Side-chain changes in a minibinder against a histidine kinase

The target, a histidine kinase from Pseudomonadota, possibly a single domain of it: MCSINLDALLRSLVSDYQDAGHSIAVTGQLGRPIRSAPLALKRILSNLLDNALKFGTQVEIGLQGLAADQISITVMDRGPGIPVAELNAVLQPYYRVENSRNRDTGGSGLGLAIAQQLSLTLGGSLHLSNRDGGGLLAELRLPNRDA

The starting design, a 94-residue minibinder: SLSEFNKLANQAVKEFLRLVKEYKKKKKKNDGKDDEELRKEAKKLLRKAAKKWLKKFKKLMKKNGPDGPNSKKYFERFKEFMERFIEVALEIVQ

Backbone model:
Amino acid sequence: MCSINLDALLRSLVSDYQDAGHSIAVTGQLGRPIRSAPLALKRILSNLLDNALKFGTQVEIGLQGLAADQISITVMDRGPGIPVAELNAVLQPYYRVENSRNRDTGGSGLGLAIAQQLSLTLGGSLHLSNRDGGGLLAELRLPNRDA
Amino acid sequence: SLSEFNKLANQAVKEFLRLVKEYKKKKKKNDGKDDEELRKEAKKLLRKAAKKWLKKFKKLMKKNGPDGPNSKKYFERFKEFMERFIEVALEIVQ
Repeated sequence: MCSINLDALLRSLVSDYQDAGHSIAVTGQLGRPIRSAPLALKRILSNLLDNALKFGTQVEIGLQGLAADQISITVMDRGPGIPVAELNAVLQPYYRVENSRNRDTGGSGLGLAIAQQLSLTLGGSLHLSNRDGGGLLAELRLPNRDA
Repeated sequence: SLSEFNKLANQAVKEFLRLVKEYKKKKKKNDGKDDEELRKEAKKLLRKAAKKWLKKFKKLMKKNGPDGPNSKKYFERFKEFMERFIEVALEIVQ
């Protein structure tokens, strides 16, 4: 755990994707440092962004402070979303194991499972929901710890 | 059910994270000295723990696992998840 500029970390991460040819919109800001683990955060957000870019369009990442000392980071897309009955299951390592070819679903499905476990390690949570009008919203909530 | 397999996989990950914390403590005590040797030691411990969890997985497969070709899919998924998470665990302690 160290003091990090989350606004800068997020912009740097998005810049890497833009340099690779992807279009990602950035919204919001936190405006203060937090205590967290920058490499774990980068891995969580990369897994969420990779999922959004693979299955959706109009990818957006947002950052804001919430009440009760919470931070919200959202990754959104405009794709097919995930069937409501499967929203919790996609975070588990065995999601769709019987419908997969060897290693075919391991990438995207395991990425979300890894993001889920890392989120819990940071004392946060990861929630998925479908957007009105189509697409997926992935929200990472973290404790809002001052530097 | 898949719940038991997910639970076992997630328990394995929790142990990998504990071993990584122990490695990080050793790295801090050494003030960054011998980082290559400590990283090799951590990787060896994580792989040894992975073998232990693979044995637990095999017992769960005998108890509650599918027969036939799906058996192989469950086995390969467990191995892939552990291997990918070990790689992530070593990355995030840097």

The site combines a target loop, running from Gln92 to Asn99, with a helical surface that includes Leu39, Arg43, Leu110, Ile114, Gln117 and Leu118. The binder faces it with its first and third helices. All structures and outcomes here come from computation, and none has been measured. Every change is made in the binder, and each design is compared with the baseline, the best design so far.

What does Ile92→Ala do at the end of the third helix? It is expected to hurt. Isoleucine rests against target Leu39, which alanine hardly reaches, and binder Val88 also loses target Leu118. A methyl group is probably too small for this greasy patch. The start remains the baseline.

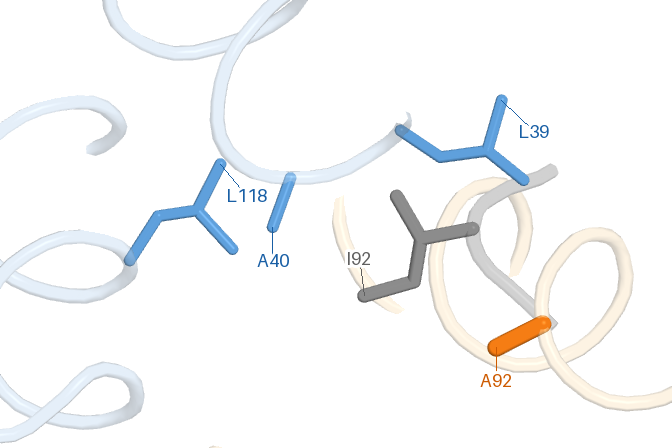
Ile92→Ala near target Leu39, Ala40 and Leu118, with the old side chain gray, the new one orange and target residues blue. The close-ups each come from a single predicted structure, whose polar contacts are dashed; a bond that most other predictions lack is treated as absent in the text.

How does Asn6→Gln fare in the first helix? It scores far below the baseline. Asparagine lies against target Gln92 and Pro93 and hydrogen-bonds to the backbone of Tyr94. Glutamine offers the same amide one carbon farther out, yet the complex can no longer be modelled reliably, which suggests that reach matters here.

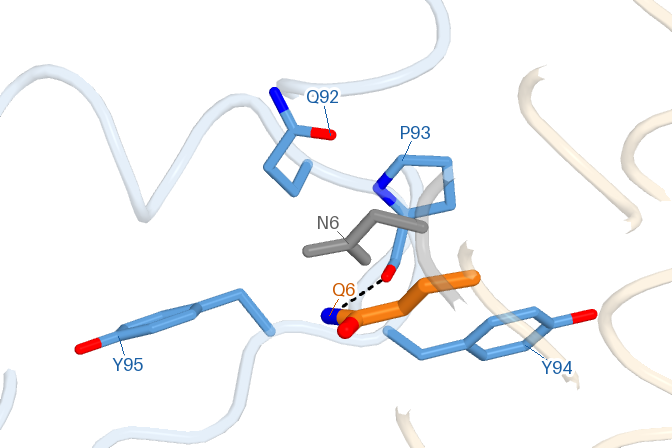
Asn6→Gln beside target Gln92, Pro93, Tyr94 and Tyr95.

What about Phe5→Leu + Phe78→Leu, in the first and third helices? The pair scores about level with the baseline and is not kept. Leu5 still touches target Tyr94, and the backbone hydrogen bond from position 78 to that tyrosine survives. In this combination, smaller hydrophobic side chains seem adequate.

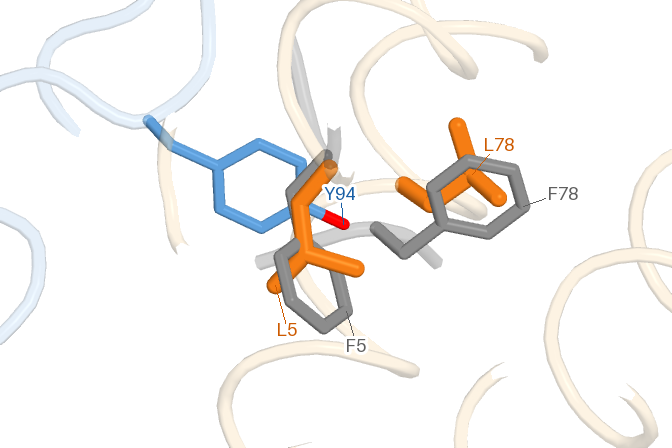
Phe5→Leu + Phe78→Leu around target Tyr94.

What follows from Phe78→Tyr + Glu80→Arg, both in the third helix? Affinity is expected to fall sharply. Position 78 loses its hydrogen bond to target Tyr94 and only grazes it, while Arg80 lies against target Leu110 as glutamate did. The added hydroxyl, the reversed charge or both could be responsible.

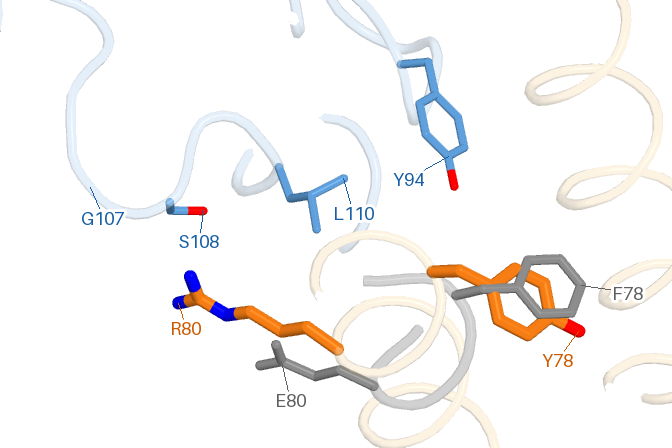
Phe78→Tyr + Glu80→Arg near target Tyr94, Gly107, Ser108 and Leu110, with the old binder laid onto the new pose.

How does Asn6→Tyr compare? It is expected to hurt badly. A large ring replaces the small amide that bonded to the backbone of target Tyr94, and again no dependable pose emerges. Both replacements are longer than asparagine, so space beside the target loop is probably tight.

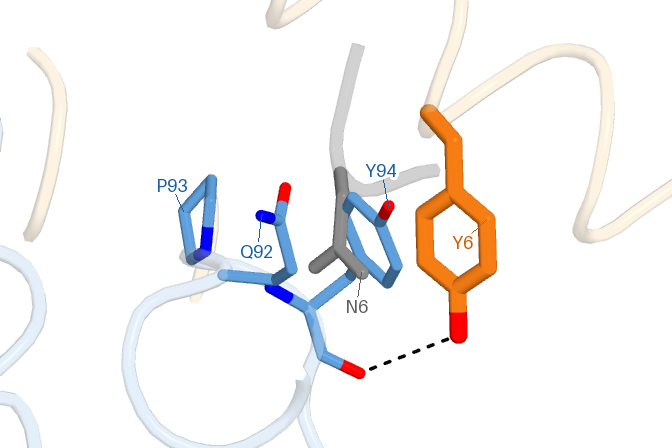
Asn6→Tyr beside target Gln92, Pro93 and Tyr94.

What is the effect of Ile92→Trp? It scores below the baseline. Tryptophan keeps target Leu39 and adds Ala40 and Leu118, but far along the interface binder Asn10 loses its hydrogen bond to target Gln92, and binder Asn70 leaves target Glu98. The bulky ring may shift the whole binder. Together with the alanine result, this points to a medium-sized side chain.

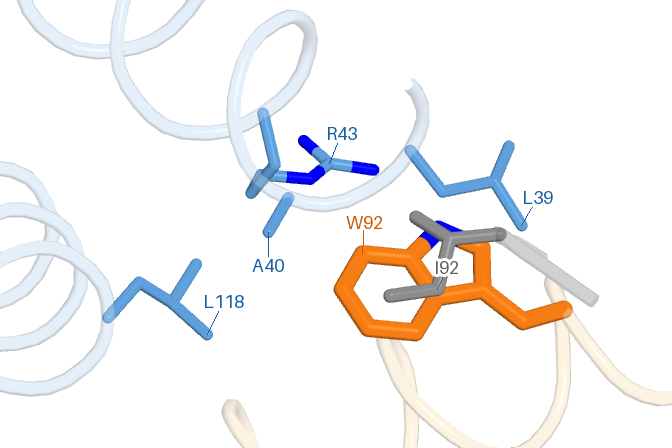
Ile92→Trp near target Leu39, Ala40, Arg43 and Leu118, with the old binder laid onto the new pose.

Where does Phe57→Met + Val88→Thr land? The pair is expected to reduce affinity. Position 57, in the second helix, only brushes target Tyr94 either way. In the third helix, valine sits against target Arg43, Ile114 and Leu118; threonine hydrogen-bonds to Arg43, keeps Leu118 and reaches Ala40, but loses Ile114. A hydroxyl may suit this largely hydrophobic spot poorly, though neither change is tested alone.

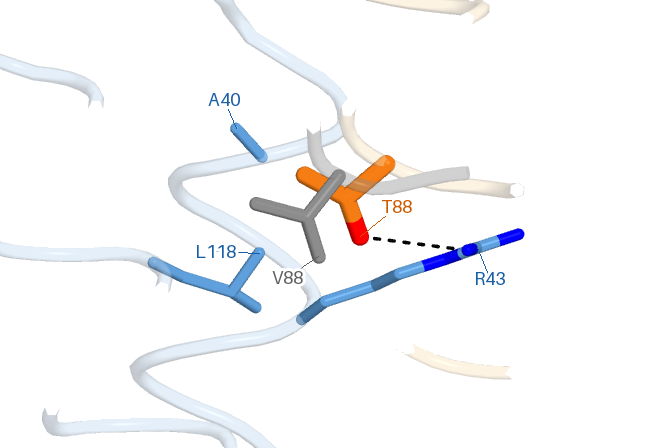
Val88→Thr near target Ala40, Arg43 and Leu118, with the old binder laid onto the new pose.

What happens with Tyr74→Phe in the third helix? It is expected to hurt. The contacts with target Tyr94 persist, but the hydrogen bond to target Glu98 disappears with the hydroxyl, as does packing against Val97 and Glu98. Binder Asn70 and Lys73 also lose contacts with Glu98, so the hydroxyl likely helps hold this part of the loop.

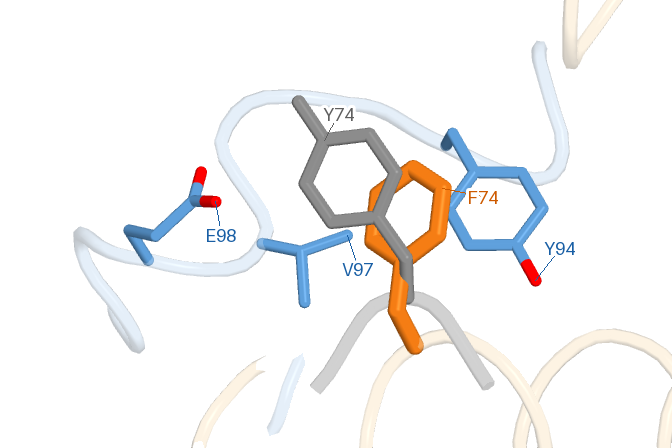
Tyr74→Phe beside target Tyr94, Val97 and Glu98.

What comes of Leu19→Glu in the first helix? It scores above the baseline and is carried forward. Neither residue makes lasting contact with the target, and the only addition is binder Phe85 against target Gln117. Glutamate might suit this lysine-rich helix, but the contacts do not explain the gain.

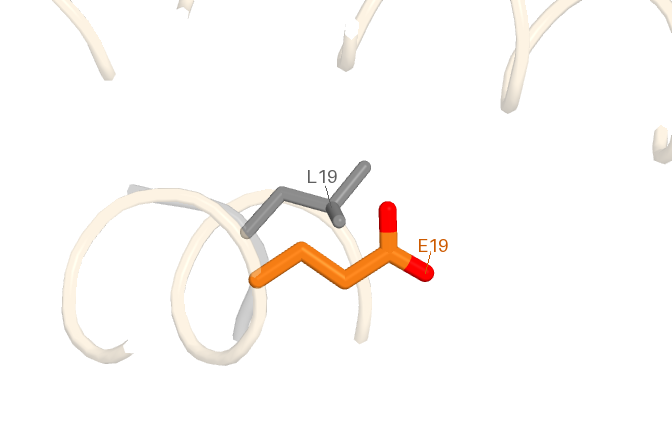
Leu19→Glu, with no target residue close enough to be drawn.

How does Pro69→Lys + Arg77→His do in the third helix? It falls far below the new baseline. Position 69 stays clear of the target. Arginine hydrogen-bonds to the backbones of target Pro93 and Tyr95 while lying against Pro93, Tyr94, Val97 and Leu110. The shorter histidine loses the Tyr95 bond and the packing on Pro93, and several binder contacts with target Glu98 vanish too.

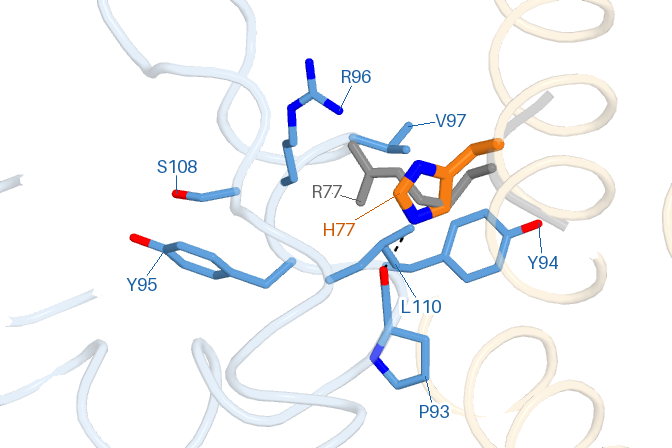
Arg77→His among target Pro93, Tyr94, Tyr95, Arg96, Val97, Ser108 and Leu110.

And Arg77→His by itself? It is expected to reduce affinity, though less severely. Histidine keeps all of arginine's packing partners and the bond to target Pro93, but again misses Tyr95. Arginine's long reach and multiple hydrogen-bond donors seem suited to bridging the loop backbone. The steeper fall in the previous design suggests that Pro69→Lys adds a cost there.

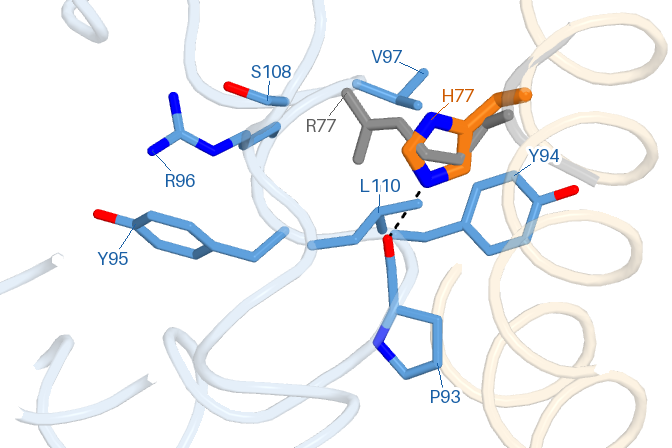
Arg77→His as a single change, among target Pro93, Tyr94, Tyr95, Arg96, Val97, Ser108 and Leu110.

What do Arg77→Trp + Phe78→Ile do together? They are expected to hurt greatly. Tryptophan covers the same target residues plus Arg96, but makes neither of arginine's backbone bonds. Ile78 loses steady contact with the target, and binder Asn10 lets go of target Gln92, Pro93 and Gln117. Broader packing apparently cannot make up for these losses, though the two changes cannot be separated.

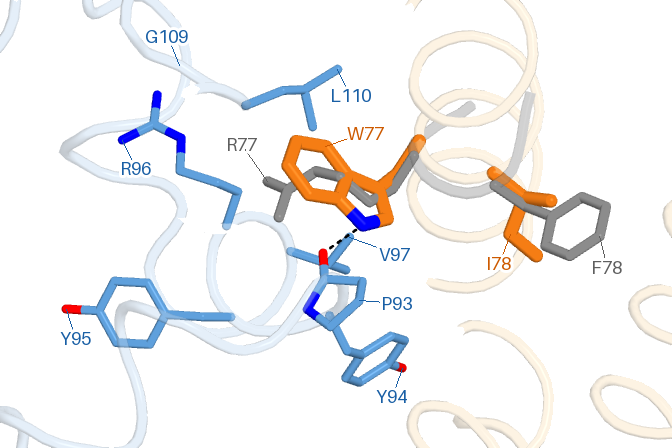
Arg77→Trp + Phe78→Ile near target Pro93, Tyr94, Tyr95, Arg96, Val97, Gly109 and Leu110.

How does Phe78→Leu fare alone? It scores far below the baseline. Leucine only skims target Pro93 and Tyr94, the backbone bond to Tyr94 is gone, and binder Asn6 loses its hold on the loop. The same change was tolerated alongside Phe5→Leu, before Leu19→Glu was adopted, so its effect seems to depend on the rest of the binder.

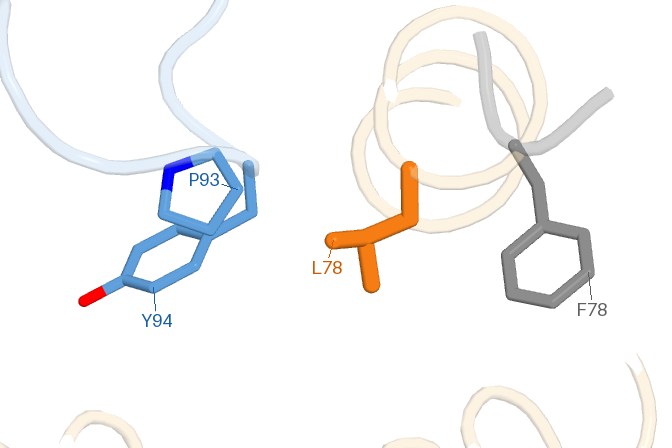
Phe78→Leu beside target Pro93 and Tyr94.

What results from Lys21→Phe + Asn70→Gly? Predicted affinity drops. Position 21, in the first helix, has no steady target contact before or after. In the third helix, glycine gives up asparagine's contact with target Glu98, and binder Arg77 trades its bond to target Tyr95 for one to Ser108. Glycine may loosen the helix, but the phenylalanine could also contribute.

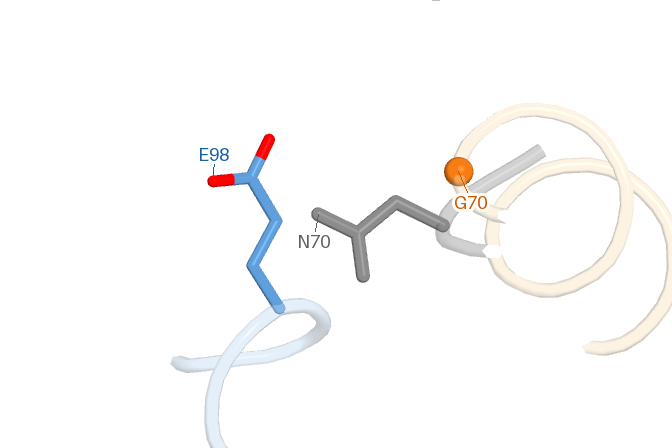
Asn70→Gly near target Glu98.

What about Asp34→Gly + Ala49→Val, in a loop and the second helix? The pair is expected to enhance affinity and joins the baseline. Neither position holds steady contact with the target. The binder's last residue, Gln94, now meets target Leu39, while binder Val13 leaves target Gln117. An effect on the binder's own fold is plausible, but the contacts give no clear reason, and neither change can be credited alone.

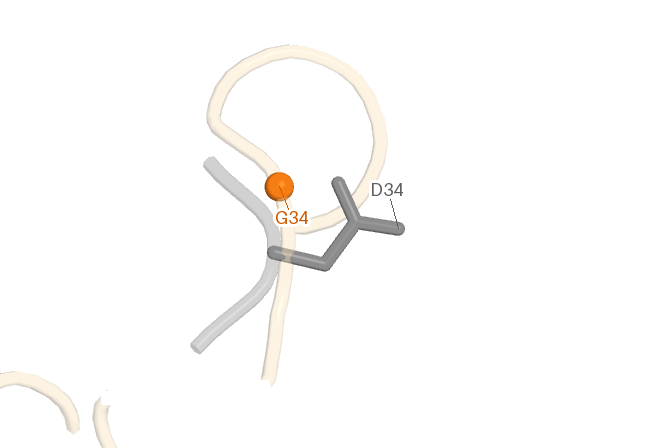
Asp34→Gly, with the old binder laid onto the new pose and no target residue close enough to be drawn.

How does Ser3→Arg + Arg77→His compare? It scores far below the baseline. Position 3, early in the first helix, makes no lasting target contact. Histidine reaches target Gly109 but once more lacks the Tyr95 bond, and binder Asn10 slips off target Pro93 and Gln117. This fits the earlier histidine designs, although Ser3→Arg may share in the loss.

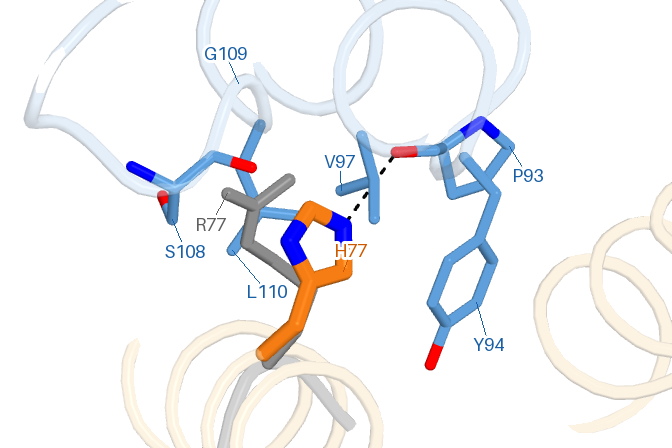
Arg77→His near target Pro93, Tyr94, Val97, Ser108, Gly109 and Leu110, with the old binder laid onto the new pose.

The best design overall carries Leu19→Glu + Asp34→Gly + Ala49→Val and scores far above the start, with a confidently predicted interface. Its sequence is: SLSEFNKLANQAVKEFLREVKEYKKKKKKNDGKGDEELRKEAKKLLRKVAKKWLKKFKKLMKKNGPDGPNSKKYFERFKEFMERFIEVALEIVQ

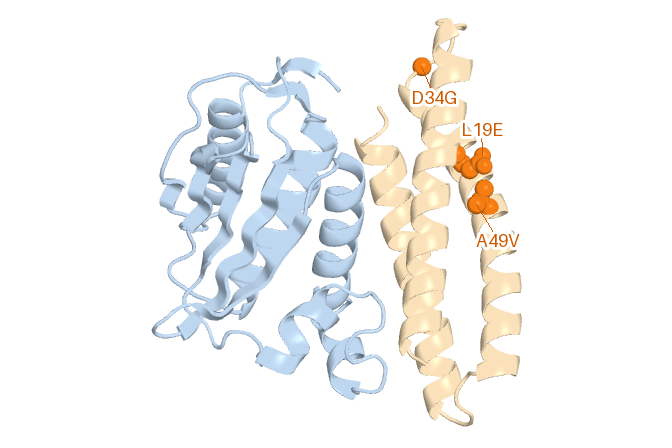
The final complex, with the target pale blue, the binder pale orange and side chains that differ from the start as orange spheres.

So what does this target want from a binder? Along the target loop, the predictions favor precise hydrogen bonding: a short amide at binder position 6 for the Tyr94 backbone, arginine at 77 for the Pro93 and Tyr95 backbones, and tyrosine at 74 for Glu98. Phenylalanine is the safest choice at 78, and Asn70 is worth keeping.

On the target's helical surface, the favored design places binder Phe81, Phe85 and Val88 against target Ile114 and its neighbors, with a medium-sized hydrophobic residue at 92 against target Leu39. Binder Asn10 bonds to target Gln92 and Gln117, and binder Glu91 pairs with target Arg43, though neither position is varied. The predictions argue against lengthening position 6, putting a ring at 77, dropping the hydroxyl at 74, or making 92 very small or very large. The computed gains all come from positions without steady target contact, so they favor preserving the interface side chains and exploring the rest of the binder.